User: The target is a DUF4479 domain-containing protein from Bacillales, possibly a single domain of it.

Target sequence: MYVFYNNKGIGDVLLIPLKSIDHAKFTYETYNDVVKIIDNETKEVIGYNLFQASSYFSTLENGKLKLDEQLLEELQGIFKKNDVEGTLDIDLSPKFIVGHVIDIAPHENADKLRVCQVDVGTEKLQIVCGAPNVDKDQKVVVAKIGAIMPSGLEIKPSNLRGVDSFGMICSQKELGLPNAPKEKGIYVLPQDTKTGKEFAV

Starting nanobody: QVQLQESGGGLVQSGGSLRLSCAASRNELVIIWMGWYRQAPGNQRELVASILTAVLANYVDSVKGRFTISRDIAENTVYLQMNSLNPEDTAVYYCKGNFLSRTGLYEYWGKGTQVTVSS

Backbone model:
Amino acid sequence: MYVFYNNKGIGDVLLIPLKSIDHAKFTYETYNDVVKIIDNETKEVIGYNLFQASSYFSTLENGKLKLDEQLLEELQGIFKKNDVEGTLDIDLSPKFIVGHVIDIAPHENADKLRVCQVDVGTEKLQIVCGAPNVDKDQKVVVAKIGAIMPSGLEIKPSNLRGVDSFGMICSQKELGLPNAPKEKGIYVLPQDTKTGKEFAV
Amino acid sequence: QVQLQESGGGLVQSGGSLRLSCAASRNELVIIWMGWYRQAPGNQRELVASILTAVLANYVDSVKGRFTISRDIAENTVYLQMNSLNPEDTAVYYCKGNFLSRTGLYEYWGKGTQVTVSS
């Protein structure tokens, strides 16, 4: 997960995006230098803007900044200083994980879809996959719920023709890897790749 | 106050690609949400892709995997890369932006750009 700063393009504001929305109905609450952005339909917090960002950080470079545990702790302190109540409930766990396809079945309602059971080390996920090359016992890259694809797509629970899917099995193109194959297909990793290992995106 | 200007529309053959751009005039506001809408003749304007801040994208099902929205923060510009176009993508494409200050939330629309996909 990333936060964004560009004092020439945005101004002295740190952008903290949390959740995607599929509509333009949102509202805001201002807490001194912190603006909380809220989906007006679900009432979920979808992001924050921290104004006067350079006053809170000794160094602040333009670009995207990884939201790690240290930065999250700093933001918690800044939010408390600005009277923002509660904790930042941000899951920093890795969202791109090496998975092992342990079972695969035809999709009852779609000829080109398969229903996969994928072991990601800590749990087993049902994932519907339409790639022609998916097969049992493959090592794959799984985008878990909450992953942000290089395209900007947030991975959410979905229902594909009546079957629930709780992640995505990724292609090299979807991962933004250089020299991705032109033909459709998931990225199949070497068999000795450790299941549950973070895949760097 | 803020002006949004679309560009990159045109005529393209089925299966082709276009890249739309939406540039925001310089301003003191922060873009928090940008959306690409389209309107075919006789139809209502519909949202096809959106981006929250710089990276959180959403797409309608009919364009998933074919369209990609992105934002260049430094240039204050939002793009829509449209691949594998088909004649049903023919429409006027509009950008919409929601902008934030500490004290206000503002909405601006572009004037639109025509996309025509021949069979």

How does this design sit on the target?

Reply: With each chain numbered sequentially, not by an antibody scheme, the binder's CDR2 lies across target F4, the stretch from P17 to D22, and the region around G152. CDR1 and CDR3 share a hydrophobic surface that includes target F26, I37 and F51, and binder R102 forms a salt bridge with target D33. Framework residue I73 also reaches the target.

All structures and effects here are computed rather than measured, with each effect resting on a model's assessment of the predicted interface. Each step is compared with the reference, the best design so far.

User: What does L52D do in CDR2, where the leucine touches target I46?

Reply: Computed binding stays about level, and the reference is unchanged. The nanobody shifts its pose, with D52 meeting target S20 and I21 and hydrogen bonding to the I21 backbone. CDR1 contacts rearrange too, so the new interactions may offset the lost hydrophobic contact.

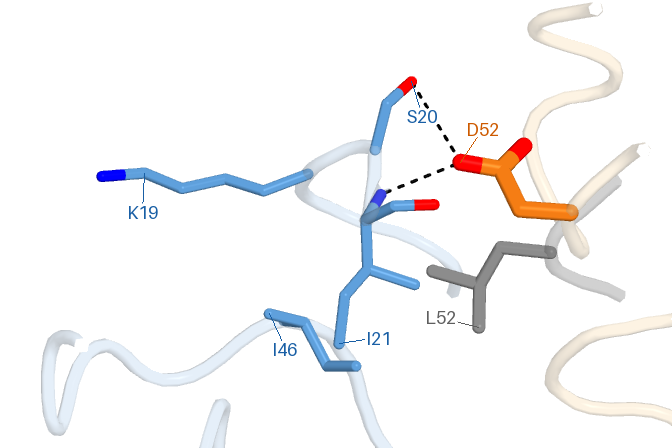
L52D, with the old side chain in gray, the new one in orange, and target K19, S20, I21 and I46 in blue. Each close-up shows one of several predicted models, with close polar atoms joined by dashes; the text follows the consensus of the predictions, so the two can differ.

User: Binder N58 rests against target I21 and D22. How does N58L fare?

Reply: It is disfavored by the calculation and dropped. Leucine keeps only the D22 contact, and binder W33 loses its hydrogen bond to the backbone of target H23. A polar side chain probably suits this spot beside an aspartate better.

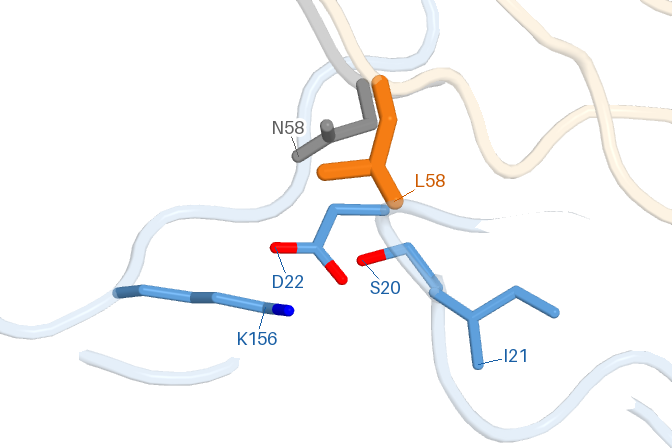
N58L beside target S20, I21, D22 and K156.

User: And N98Y in CDR3, where the asparagine contacts target F26?

Reply: The mutation is predicted to be tolerated, but is not carried forward. Tyrosine reaches target A24 as well as F26, while binder W33 stops packing against target H23, perhaps an even trade.

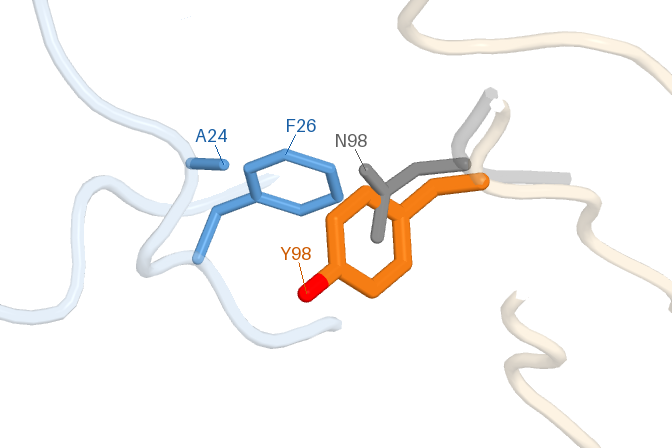
N98Y with target A24 and F26.

User: Besides its salt bridge, binder R102 touches target F51 and hydrogen bonds through its backbone to target T30. What happens with R102A?

Reply: Computed binding goes down, so arginine stays. Alanine makes no lasting contact, and the backbone hydrogen bond from binder T103 to target Y28 disappears, as does the bond from binder W33 to target H23. The long, charged side chain seems to help hold CDR3 in place.

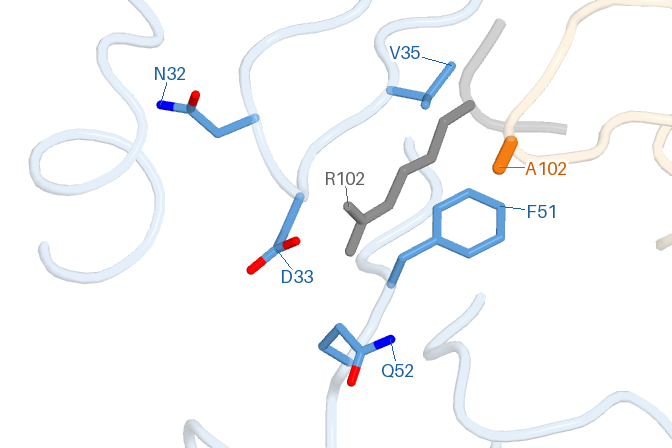
R102A near target N32, D33, V35, F51 and Q52.

User: What about T103N, at the binder residue whose backbone bonds to target Y28?

Reply: The calculation is about indifferent, and the reference stands. Asparagine makes the same bond, plausibly because a main-chain interaction depends little on which of these side chains is present.

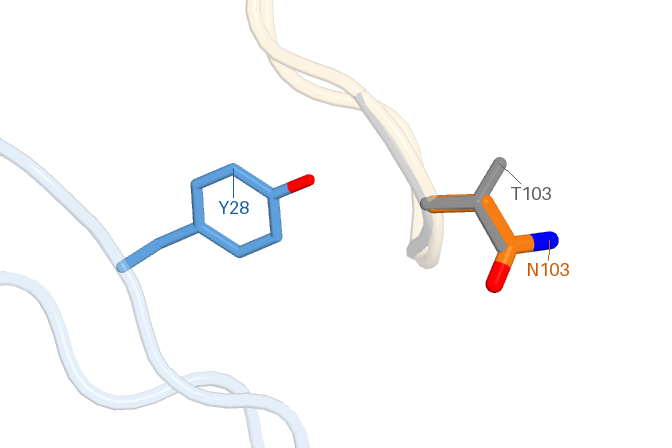
T103N next to target Y28.

User: In CDR2, L56 lies against target P17, L18, K19, S20 and I148. What does L56F give?

Reply: It is expected to enhance affinity, and this design becomes the reference. Phenylalanine keeps those neighbors and adds target E154. Nearby, binder L52 gains target I21 and binder V55 gains target P17, though binder I32 and N58 lose some packing. The broader ring probably covers this patch more fully.

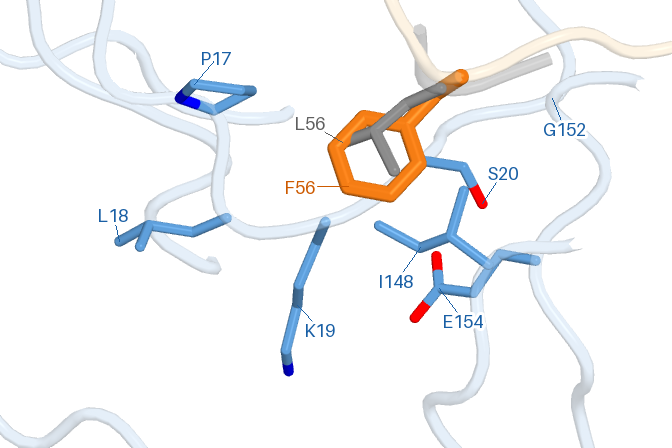
L56F among target P17, L18, K19, S20, I148 and E154.

User: In CDR1, I32 now touches only target F26. Does I32V matter?

Reply: Computed binding hardly moves, so isoleucine remains. Valine contacts target F26 and I37, suggesting that either branched hydrophobic residue can serve here.

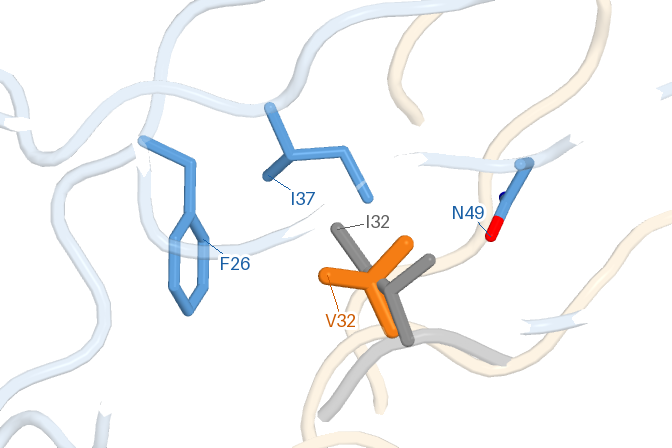
I32V with target F26, I37 and N49.

User: Binder L52 currently sits against target I21 and I46. How about L52F?

Reply: This step is predicted to be advantageous, making L52F+L56F the reference. The ring keeps both contacts and extends to target P17, F26 and I37, while binder I32 regains target I37. It likely fills a hydrophobic hollow that leucine only partly occupies, something the earlier aspartate cannot offer.

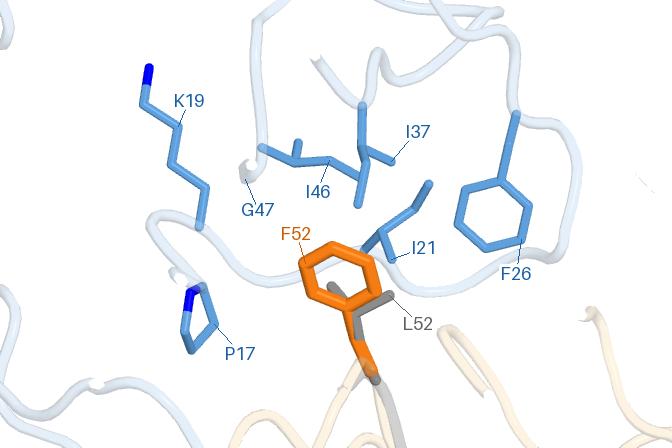
L52F amid target P17, I21, F26, I37 and I46.

User: Binder I31 in CDR1 has no consistent contact with the target. What comes of I31L?

Reply: By the model, the design is about as likely to bind as before, and the mutation is left behind. Leucine finds no steady partner either, which may explain the result, although neighboring binder I32 loses touch with target F26.

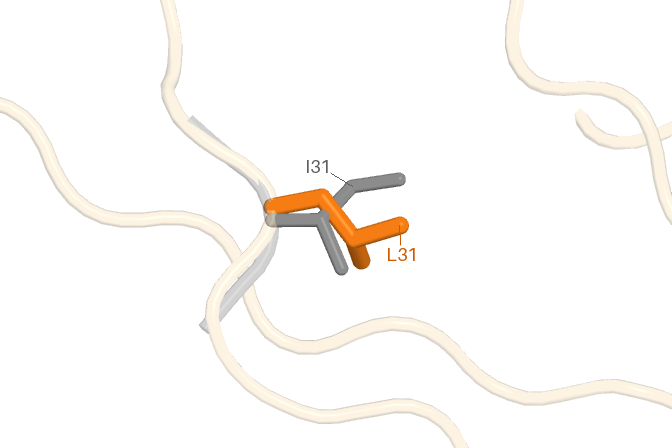
I31L, with no target residue near enough to be drawn.

User: And T53S in CDR2, where the threonine leans on target P17?

Reply: Computed binding goes up, and the reference becomes L52F+T53S+L56F. Serine still touches P17, while in the binder's framework I73 gains target G63 and N76 gains target G9. Removing a methyl group may let the nanobody settle closer, but the local contacts alone do not explain the gain.

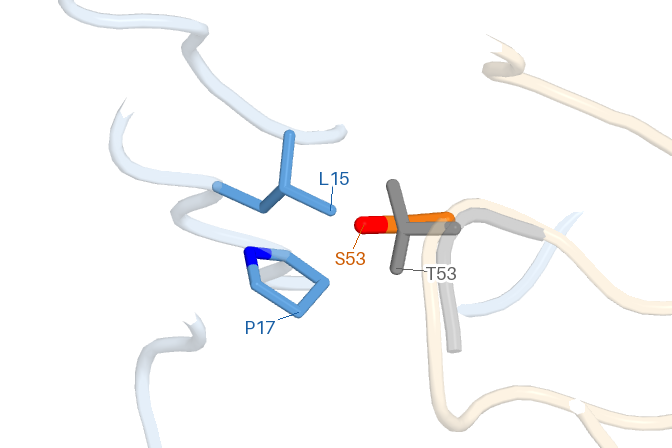
T53S beside target L15 and P17.

User: Binder R102 still engages target T30, D33 and F51. What does R102K do?

Reply: Expected affinity is much the same, and the reference keeps arginine. Lysine preserves those interactions, including the salt bridge, and adds contact with target V35 and a hydrogen bond to the target N32 backbone. Alongside the alanine result, this suggests that a long, positive side chain is what counts.

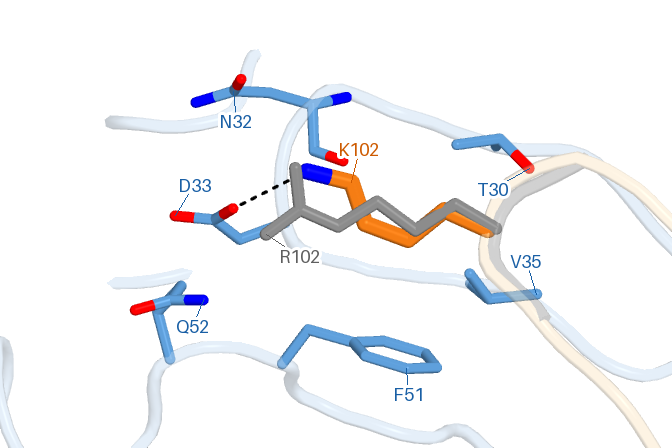
R102K with target T30, N32, D33, V35 and F51.

User: Binder F52 is surrounded by target P17, I21, F26, I37 and I46. How does F52W compare?

Reply: It is predicted to be tolerated without a clear benefit, so F52 stays. Tryptophan gives up target P17, picks up S20 and hydrogen bonds to the K19 backbone. The hollow apparently accepts either aromatic residue.

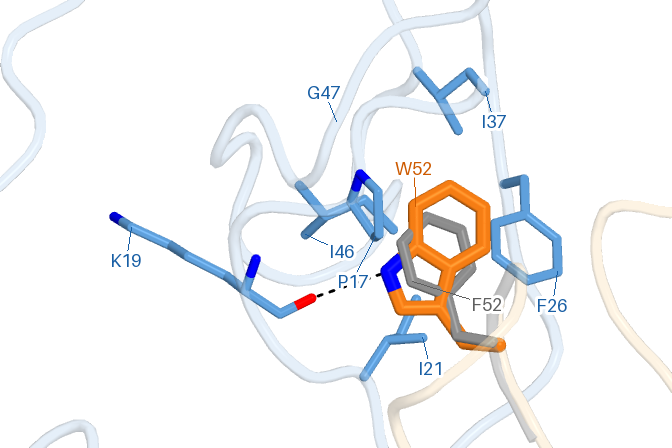
F52W among target P17, K19, I21, F26, I37 and I46.

User: Binder A57 touches target G152, and their backbones share a hydrogen bond. What about A57M?

Reply: The design is less likely to bind, by the model, and is set aside. Methionine keeps both interactions, but binder Y59 loses its hydrogen bond to the backbone of target S151. The extra bulk may disturb how this edge of CDR2 lies.

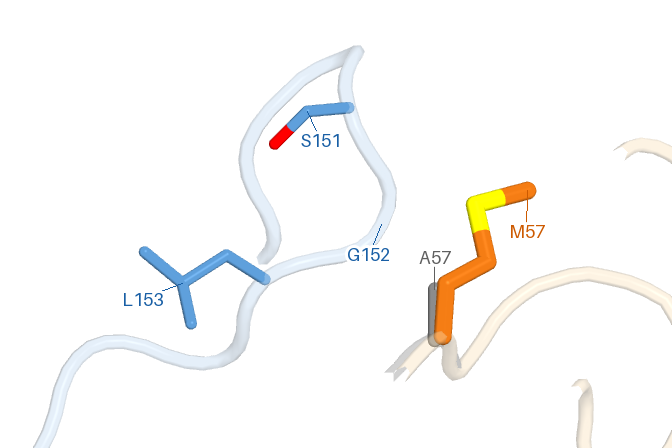
A57M alongside target S151, G152 and L153.

User: And A57G, replacing that same alanine against target G152?

Reply: Computed binding is essentially unchanged, and alanine is retained. Glycine loses the packing but keeps the backbone bond, so the main chain seems to matter more here than the methyl group.

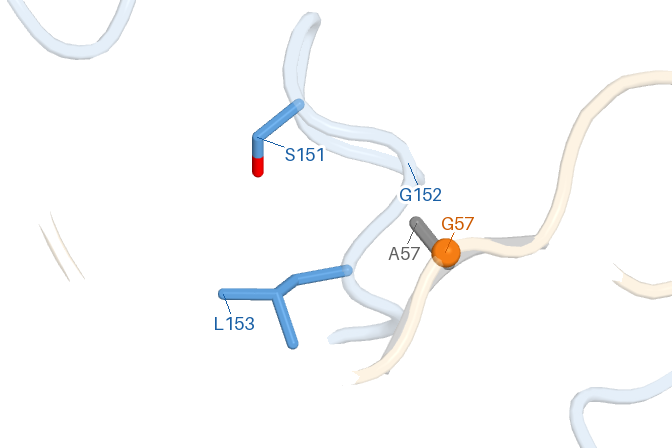
A57G alongside target S151, G152 and L153.

User: In CDR2, A54 rests on target F4. What is the effect of A54W?

Reply: It is expected to reduce affinity and is not kept. Tryptophan contacts target I10 instead of F4. Binder F52 also loses target P17, binder I73 loses target F4, and binder Y59 loses its bond to target S151. The large ring probably cannot fit where alanine sits and unsettles the surrounding loop.

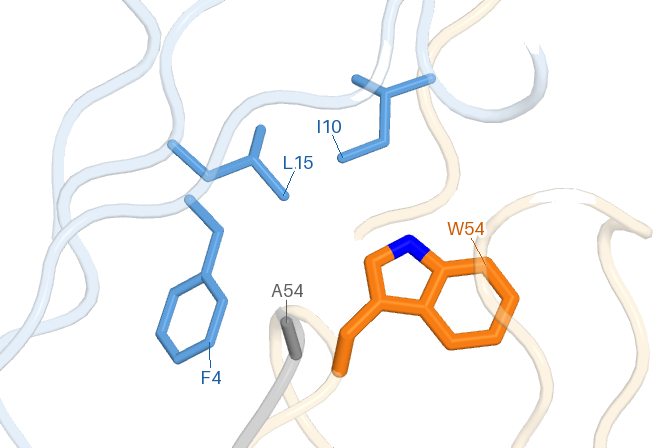
A54W near target F4, I10 and L15.

User: Which design comes out best overall?

Reply: L52F+T53S+L56F, which the calculation favors over the starting design by a large margin, with a confidently predicted interface.

Final sequence: QVQLQESGGGLVQSGGSLRLSCAASRNELVIIWMGWYRQAPGNQRELVASIFSAVFANYVDSVKGRFTISRDIAENTVYLQMNSLNPEDTAVYYCKGNFLSRTGLYEYWGKGTQVTVSS

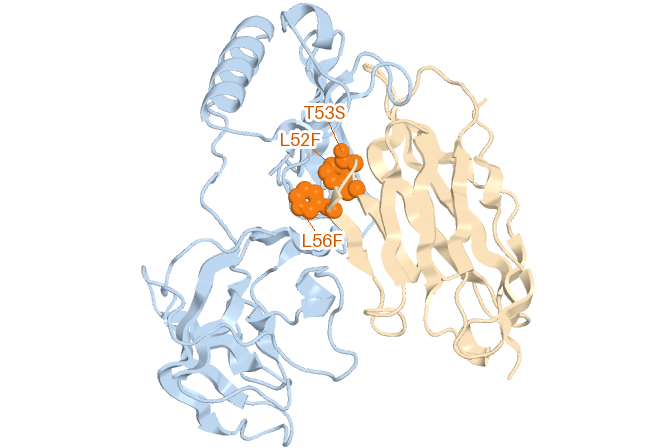
The whole final complex, with the target in pale blue, the binder in pale orange, and the side chains changed by L52F+T53S+L56F as orange spheres.

User: What does this target want from a binder?

Reply: The predictions favor a CDR2 that combines aromatic anchors with small neighbors. Binder position 52 does best with phenylalanine or tryptophan against target I21, F26, I37 and I46, and position 56 with phenylalanine over target P17 to S20 and I148. Around these anchors, the model prefers serine to threonine at 53, alanine at 54, alanine or glycine at 57, and polar asparagine at 58.

In CDR3, it favors arginine or lysine at 102, facing target D33. Binder W33, L100 and L105 also cover the hydrophobic surface around target F26 and Y28, though no step tests them.

The changes to avoid, by these predictions, are bulk at binder positions 54 and 57, leucine at 58, and removal of the long, positive side chain at 102.